Side-chain substitutions in a nanobody against a bacterial NadR/Ttd14 AAA domain-containing protein

Target sequence: MAQPVKIGSRLVIVTGGPGSGKSSLAAALADAGFRTMPEAGRGIIRDQVAIGGAALPWADQNAFADLMLSWDLRSYREAQAAAEIGIVFFDRGIPDVIGYLQLSGLPVPPQVQRAAEMFRYNNRVFIAPPWPEIFTQDSERKQTIEEAEATYHAMADVYTGLGYELVTLPRLPVAERAAFVLSTCA

Starting nanobody: QVQLQESGGGLVQAGGSLRLSCAASGRTDDVIRMGWFRQAPGKEREFVAAIYVESGRTKYVDSVKGRFTISRDNSKNTVYLEMNSLKPEDTAVYYCGAYDVRYYFLPSFFNMDYWGQGTQVTVSS

The two are predicted to dock like this:
Amino acid sequence: MAQPVKIGSRLVIVTGGPGSGKSSLAAALADAGFRTMPEAGRGIIRDQVAIGGAALPWADQNAFADLMLSWDLRSYREAQAAAEIGIVFFDRGIPDVIGYLQLSGLPVPPQVQRAAEMFRYNNRVFIAPPWPEIFTQDSERKQTIEEAEATYHAMADVYTGLGYELVTLPRLPVAERAAFVLSTCA
Amino acid sequence: QVQLQESGGGLVQAGGSLRLSCAASGRTDDVIRMGWFRQAPGKEREFVAAIYVESGRTKYVDSVKGRFTISRDNSKNTVYLEMNSLKPEDTAVYYCGAYDVRYYFLPSFFNMDYWGQGTQVTVSS
């Protein structure tokens, strides 16, 4: 008899640095009929700015990280219900909160670490490598490609330290990237 | 991915007025804040004014409060800096900047990820 499919094995993370094509991939997977869960940070920033809140990367970074954890925990629970039907893709996950705190030079609170250990995703995590050819460049942005590489490495370290296996996304057009992801999950 | 085009600079006498414009184009969906900065010769670039695109909230450096007004058009892709009661001390290259929320993991120069090429404002005595 076939073993029951663990719900966590249907929860698939895509992580990596900014400017690496993650959002285009998420859109392609959604167009292919898969549920996708948006990343926490951008949504929180939009909401906090709109209401005059201080939980922001340029203000109270610890409060910002706490909101990201809360968002990601809710995303995880919503995705568990959807995962009874099919694979759910995440644009970042709970471990990315650890990566954010580390990149910001902040200590990782015990509850963030515990959440990353308790709320598990598929063991294979897709990671978008730095991709300079598609990264935005202007006279003031030159050092941000190096910082995007640092974000990539920080996320790789966090996920491997939690026992996940990284699968590097190919630097290919989005349709081929999506096909790679889907074939790997099959 | 976001391009910023400034216009409206020029030469004006002290006490005069100018209106700067900054048009954002490209992938602007995640731009949540735009602003103006200025750099006088031999000085550091300094903050002048900013506007949050969705809420319309504004911030100003103290030296321009009551004289300068930042605003945006209905499309939220163009911001303006209305500069009144200009002083010789306002002489600088004025840069438009935009903050893209996708890059919240990365440090941003004055919290802006994209910059225009600048427009010269010269205030004569």

The nanobody meets the target mainly through CDR3. Its Tyr104 lies among target residues including Ile45, Phe64 and Tyr100, and its Phe105 rests against target Arg92, Tyr100, Thr151 and Met155. CDR1 sits beside target Arg42 and Arg46, and CDR2 beside target Val49. Numbering is sequential along each chain, with no antibody scheme.

All structures and outcomes here are computed rather than measured. Each mutant carries substitutions in the template, the best nanobody so far.

1. Is Asp30 to Val an upgrade over the starting template for binding? Result: No, it is a large predicted downgrade. Asp30 in CDR1 forms salt bridges with target Arg42 and Arg46, whereas the mutant cannot be placed reliably on the target. Valine has no charge to offer this basic patch, which probably explains the loss.

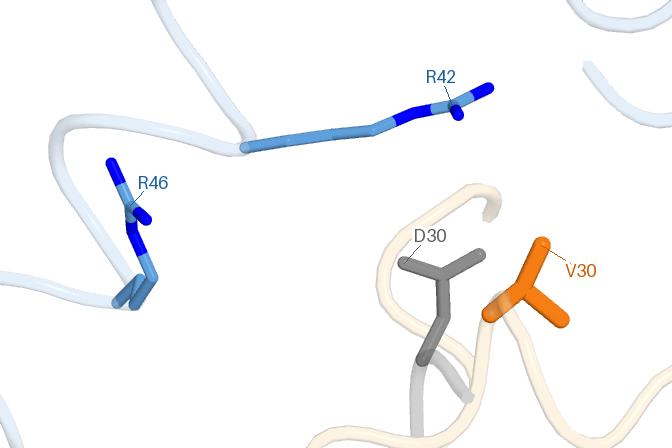
Asp30 to Val beside target Arg42 and Arg46, with the old side chain gray, the new one orange and target residues blue. These views use one predicted model apiece and draw its polar contacts as dashes; some don't hold up in repeat predictions, and the text doesn't count them.

2. Is Asp29 to Ile enhancing, neutral or detrimental for affinity? Result: Detrimental, by prediction. Both versions of this CDR1 residue make a backbone hydrogen bond to target Arg46, so the contacts do not explain the drop.

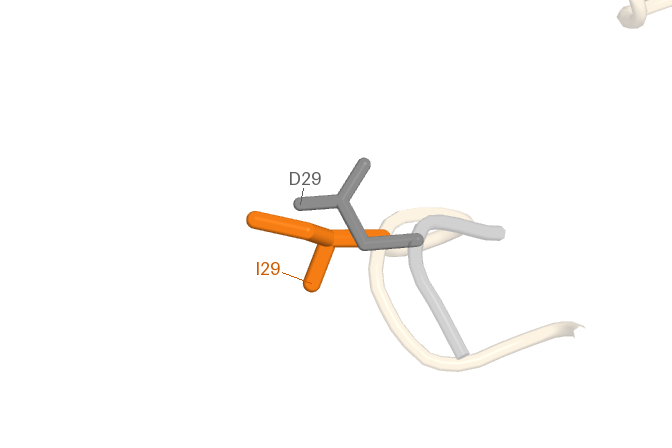
Asp29 to Ile, with no target residue near enough to be drawn.

3. Does Arg27 to Asn with Phe105 to Gly favour or disfavour binding? Result: It strongly disfavours predicted binding. Arg27 in CDR1 has no lasting target contact, while Phe105 fills a largely hydrophobic pocket. The mutant finds no dependable binding position. Emptying that pocket is a plausible cause, but the substitutions are not tested separately.

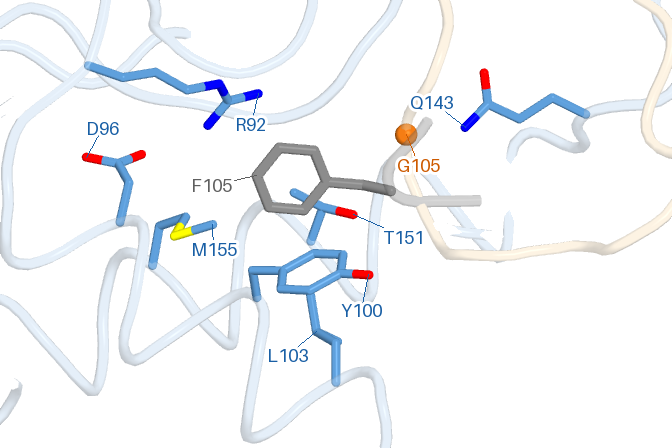
Phe105 to Gly among target residues including Arg92, Tyr100, Thr151 and Met155.

4. Is Phe105 to Asp with Phe109 to Tyr an upgrade over the template? Result: No, it is a modelled downgrade. Asp105 trades the ring's packing for salt bridges with target Lys22 and Arg92, and comes near the like charge of target Glu39. Tyr109, also in CDR3, meets target Pro57 and Trp58, where Phe109 has no regular contact. The nanobody shifts, losing links from its Asp30 to target Arg42 and its Tyr104 to target Glu39. The new contacts apparently fail to repay the disruption.

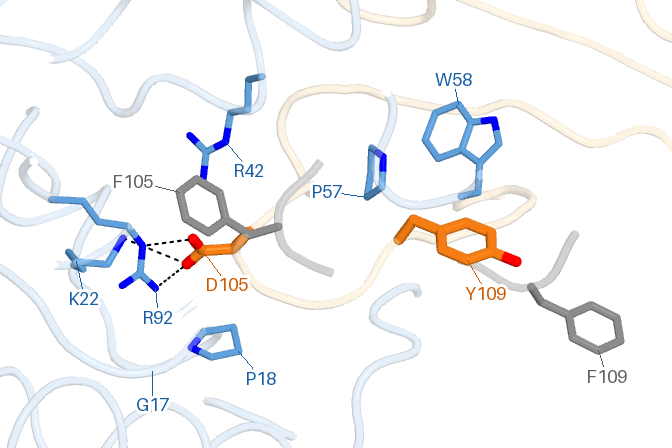
Phe105 to Asp and Phe109 to Tyr near target Lys22, Pro57, Trp58 and Arg92, with the old binder laid onto the new pose.

5. How would you classify Pro107 to Arg with Asn111 to Tyr: enhancing, neutral or detrimental? Result: Enhancing for predicted affinity, and this mutant becomes the template. In CDR3, Arg107 replaces proline's packing against target Glu147 with a salt bridge. Asn111 only grazes target Trp58, whereas the longer Tyr111 hydrogen-bonds to target Thr144. Either substitution could supply the gain, which comes despite binder Asp30 losing its bridge to target Arg42.

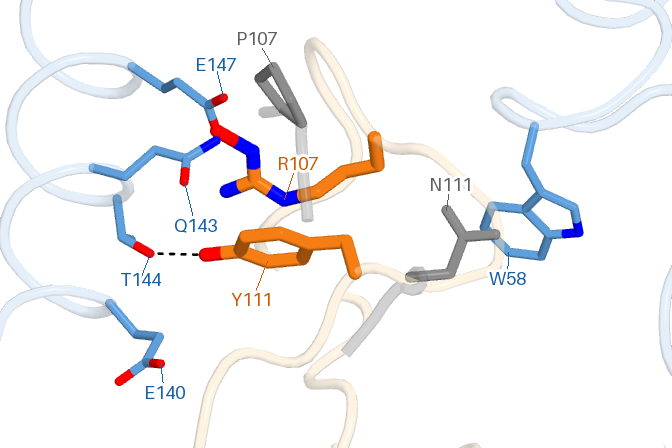
Pro107 to Arg and Asn111 to Tyr near target Trp58, Thr144 and Glu147.

6. Does Phe109 to Leu favour or disfavour binding? Result: It is predicted to disfavour binding. In this template Phe109 lies against target Trp58. Leucine keeps that contact, and binder Asp30 regains its bridge to target Arg42. A flat phenyl ring may fit the tryptophan better than a branched chain does.

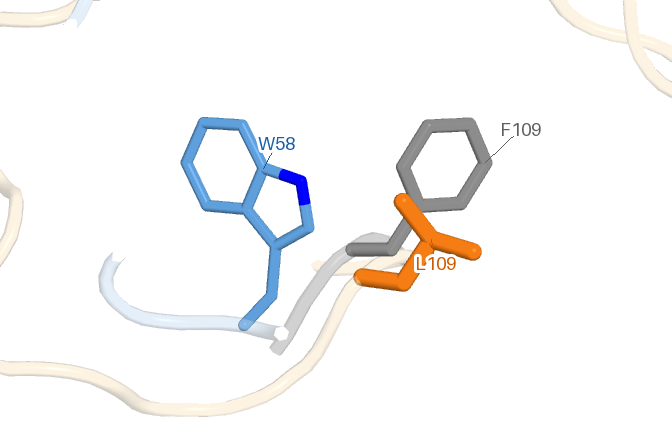
Phe109 to Leu beside target Trp58.

7. Is Tyr114 to Ile an upgrade over the template? Result: No, it is a large computed downgrade. Tyr114, at the end of CDR3, leans on target Arg141, while isoleucine holds no consistent contact. Other links go too, including binder Leu106 with target Leu103 and binder Arg107 with target Glu147. This suggests that the tyrosine helps position the whole loop.

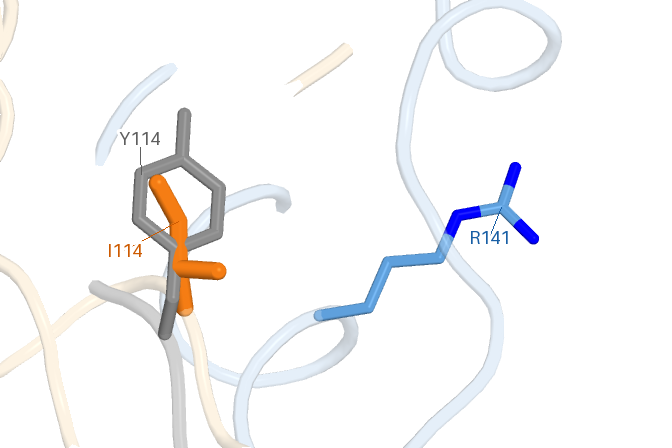
Tyr114 to Ile beside target Arg141.

8. Is Arg33 to Phe with Tyr99 to Phe enhancing, neutral or detrimental? Result: Detrimental to modelled affinity. Phe33 in CDR1 settles against target Trp58, which Arg33 only skims, and position 99 in CDR3 keeps its contact there. However, binder Phe109 leaves that tryptophan, and binder Tyr111 loses its hydrogen bond to target Thr144. The added ring may simply displace a useful one.

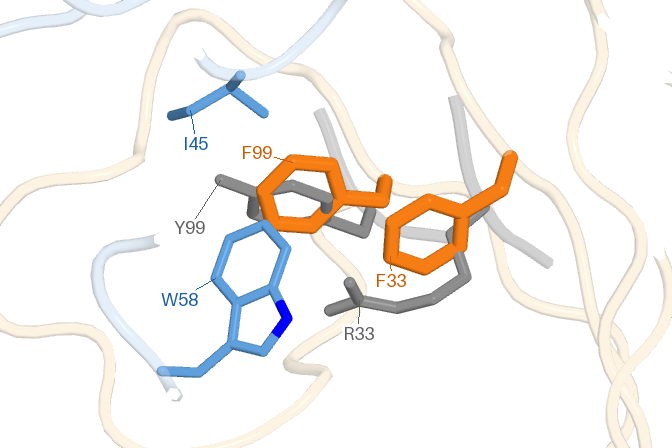
Arg33 to Phe and Tyr99 to Phe near target Ile45 and Trp58.

9. Does Asp29 to Tyr with Tyr52 to Val favour or disfavour binding? Result: It disfavours computed binding. Position 29 keeps its backbone hydrogen bond to target Arg46, and position 52 in CDR2 still touches target Val49. Binder Ser55 gains a hydrogen bond to the target backbone at Ala50, while binder Arg57 loses one at Val49. These mixed changes do not single out a cause.

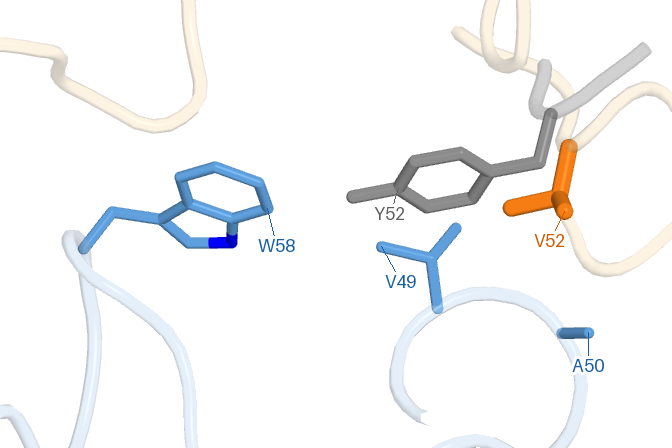
Tyr52 to Val near target Val49, Ala50 and Trp58.

10. Is Tyr52 to Phe with Val101 to Asp an upgrade? Result: No, predicted binding falls sharply. Phe52 retains the contact with target Val49. Asp101 in CDR3 sits against target Arg42 and Ile45, as valine does, and adds a salt bridge to that arginine, which binder Arg102 stops touching. Burying a carboxylate beside isoleucine may cost more than the bridge returns, though the lost hydroxyl at 52 could also matter.

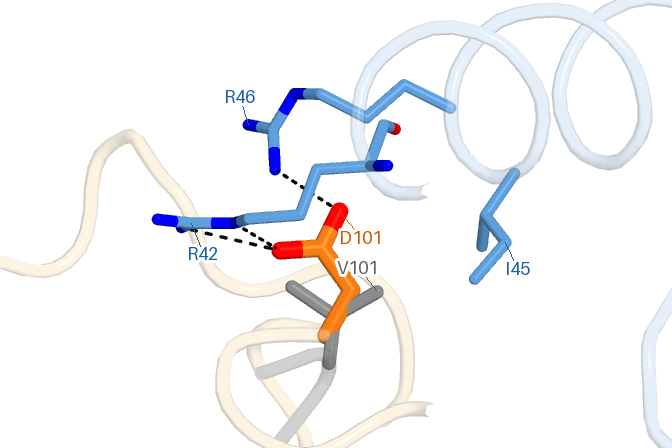
Val101 to Asp near target Arg42, Ile45 and Arg46.

11. How would you classify Arg107 to Ser: enhancing, neutral or detrimental? Result: Enhancing for computed affinity, so Ser107 joins the template. The salt bridge to target Glu147 disappears, and serine merely brushes target Pro57 and Trp58. Meanwhile binder Tyr103 reaches target Glu147, binder Tyr111 meets target Gln143, and binder Asp30 recovers its bridge to target Arg42. The small side chain may let its neighbours settle better.

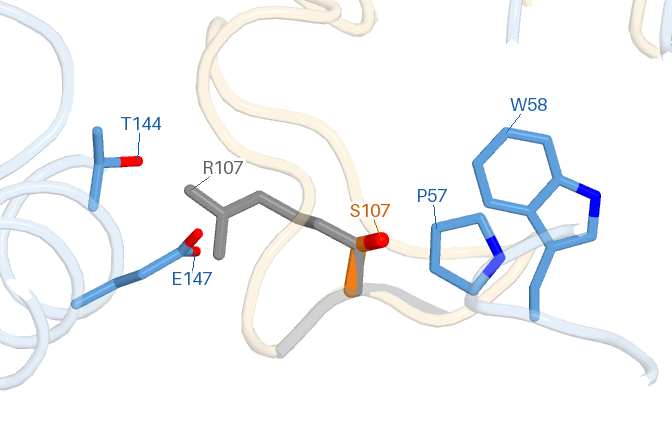
Arg107 to Ser near target Pro57, Trp58, Thr144 and Glu147.

12. Does Asp113 to Thr favour or disfavour binding? Result: It favours predicted binding and is carried forward. Asp113 in CDR3 hydrogen-bonds to target Thr144 and, through the backbone, to target Arg141. Threonine makes only glancing contact with target Glu140 and Thr144, and the binder's framework Arg45 and Trp115 both let go of that glutamate. The contacts do not explain the gain, although removing negative charge near a glutamate might help.

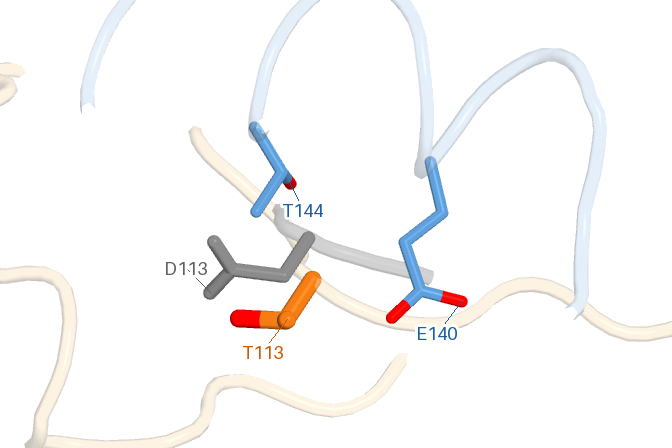
Asp113 to Thr near target Glu140 and Thr144.

13. Is Phe109 to Trp an upgrade over the template? Result: No, it is a predicted downgrade. The larger ring still meets target Trp58, but binder Phe105 loses its packing against target Glu147, even as some contacts appear elsewhere. Since leucine also falls short, both size and shape seem to matter here.

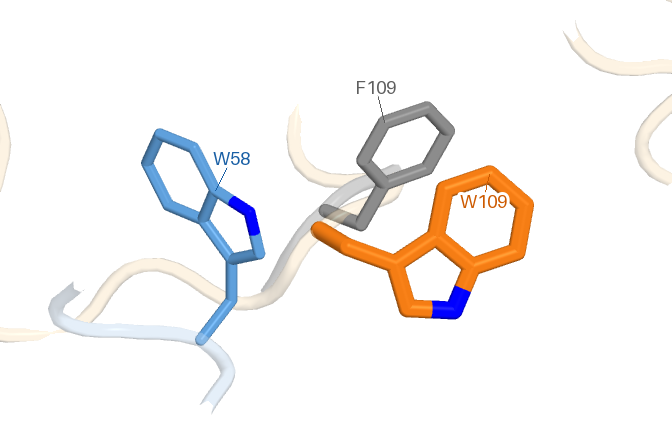
Phe109 to Trp beside target Trp58.

14. Is Ile32 to Glu with Arg102 to Gly enhancing, neutral or detrimental? Result: Detrimental to expected affinity. Ile32 in CDR1 rests on target Arg46, and Arg102 in CDR3 on target Arg42. Their replacements scarcely reach the target, and binder Tyr104, Phe105 and Tyr111 each lose some packing. This mutant alone cannot show which substitution is responsible.

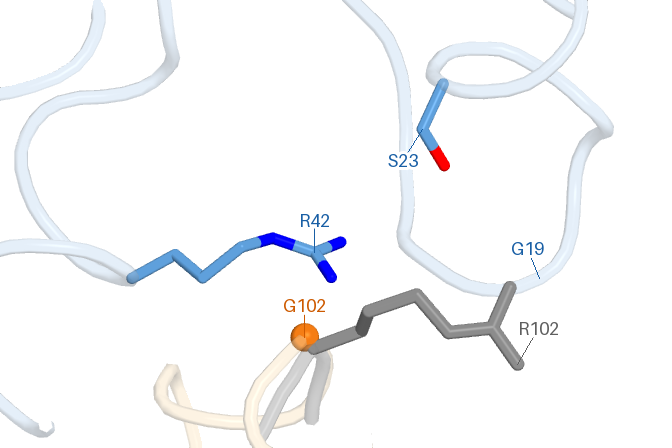
Arg102 to Gly near target Gly19, Ser23 and Arg42.

15. Does Phe105 to Met with Ser107 to Asp favour or disfavour binding? Result: It disfavours modelled binding. Methionine keeps the contacts with target Tyr100, Leu103, Thr151 and Met155, but loses those with target Arg92 and Glu147, including a backbone hydrogen bond. Asp107, like serine, stays at the fringe of the interface. A flexible chain may fill the pocket less well than a ring, though the new charge could contribute.

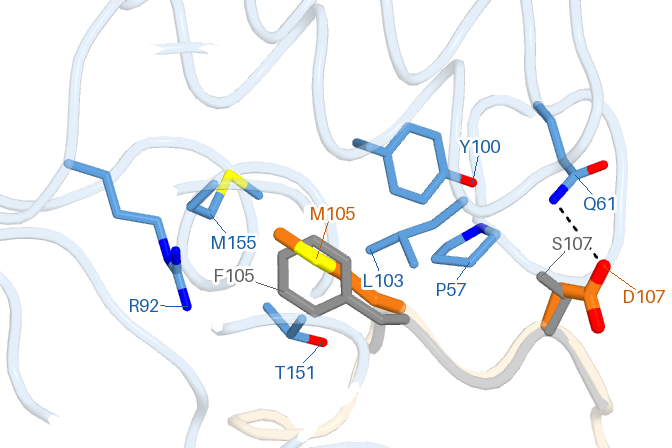
Phe105 to Met and Ser107 to Asp among target residues including Pro57, Arg92, Tyr100 and Met155.

16. Is Arg102 to Gly alone an upgrade? Result: No, it is a sideways move in predicted binding, and the template stays. Packing against target Arg42 dwindles to a light touch, while binder Arg45 regains a salt bridge with target Glu140. This points to Ile32 to Glu, alone or in combination, as the liability in mutant 14.

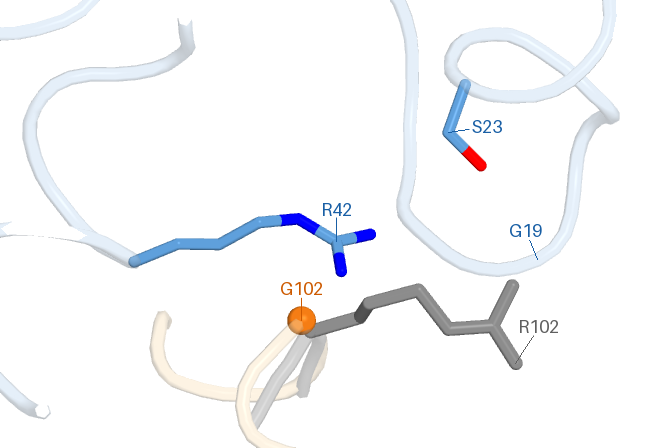
Arg102 to Gly on its own, near target Gly19, Ser23 and Arg42.

The best design is mutant 12, which carries Pro107 to Ser, Asn111 to Tyr and Asp113 to Thr. It is predicted to bind far better than the starting nanobody, with a confidently modelled interface.

Final nanobody: QVQLQESGGGLVQAGGSLRLSCAASGRTDDVIRMGWFRQAPGKEREFVAAIYVESGRTKYVDSVKGRFTISRDNSKNTVYLEMNSLKPEDTAVYYCGAYDVRYYFLSSFFYMTYWGQGTQVTVSS

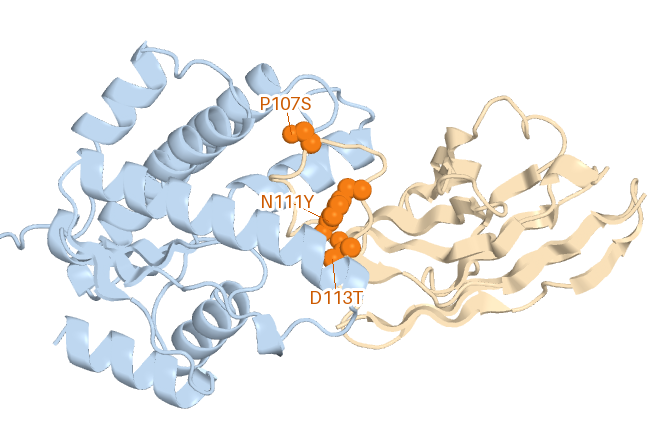
The final complex, with the target pale blue, the binder pale orange and side chains that differ from the start as orange spheres.

For this target, the predictions favour a binder with an aromatic CDR3. Its Tyr104 lies against target Ile45, Phe64 and Tyr100, its Phe105 fills the pocket by target Met155, and its Tyr99 and Phe109 meet target Trp58. Phenylalanine outperforms leucine and tryptophan at binder position 109, and tyrosine far outperforms isoleucine at 114. Binder Tyr111 adds a hydrogen bond to target Thr144, although its effect is never isolated. Around target Arg42 and Arg46, the favoured designs keep aspartates at binder positions 29 and 30 and hydrophobic side chains at 32 and 101.

At binder positions 107 and 113, the predictions prefer small, uncharged polar residues, and at 102 they tolerate losing the side chain. They argue against replacing Asp30 with a hydrophobic residue and, on the evidence of paired substitutions, against removing the ring at 105 or putting an acid at 101 or 105, even when it forms a salt bridge.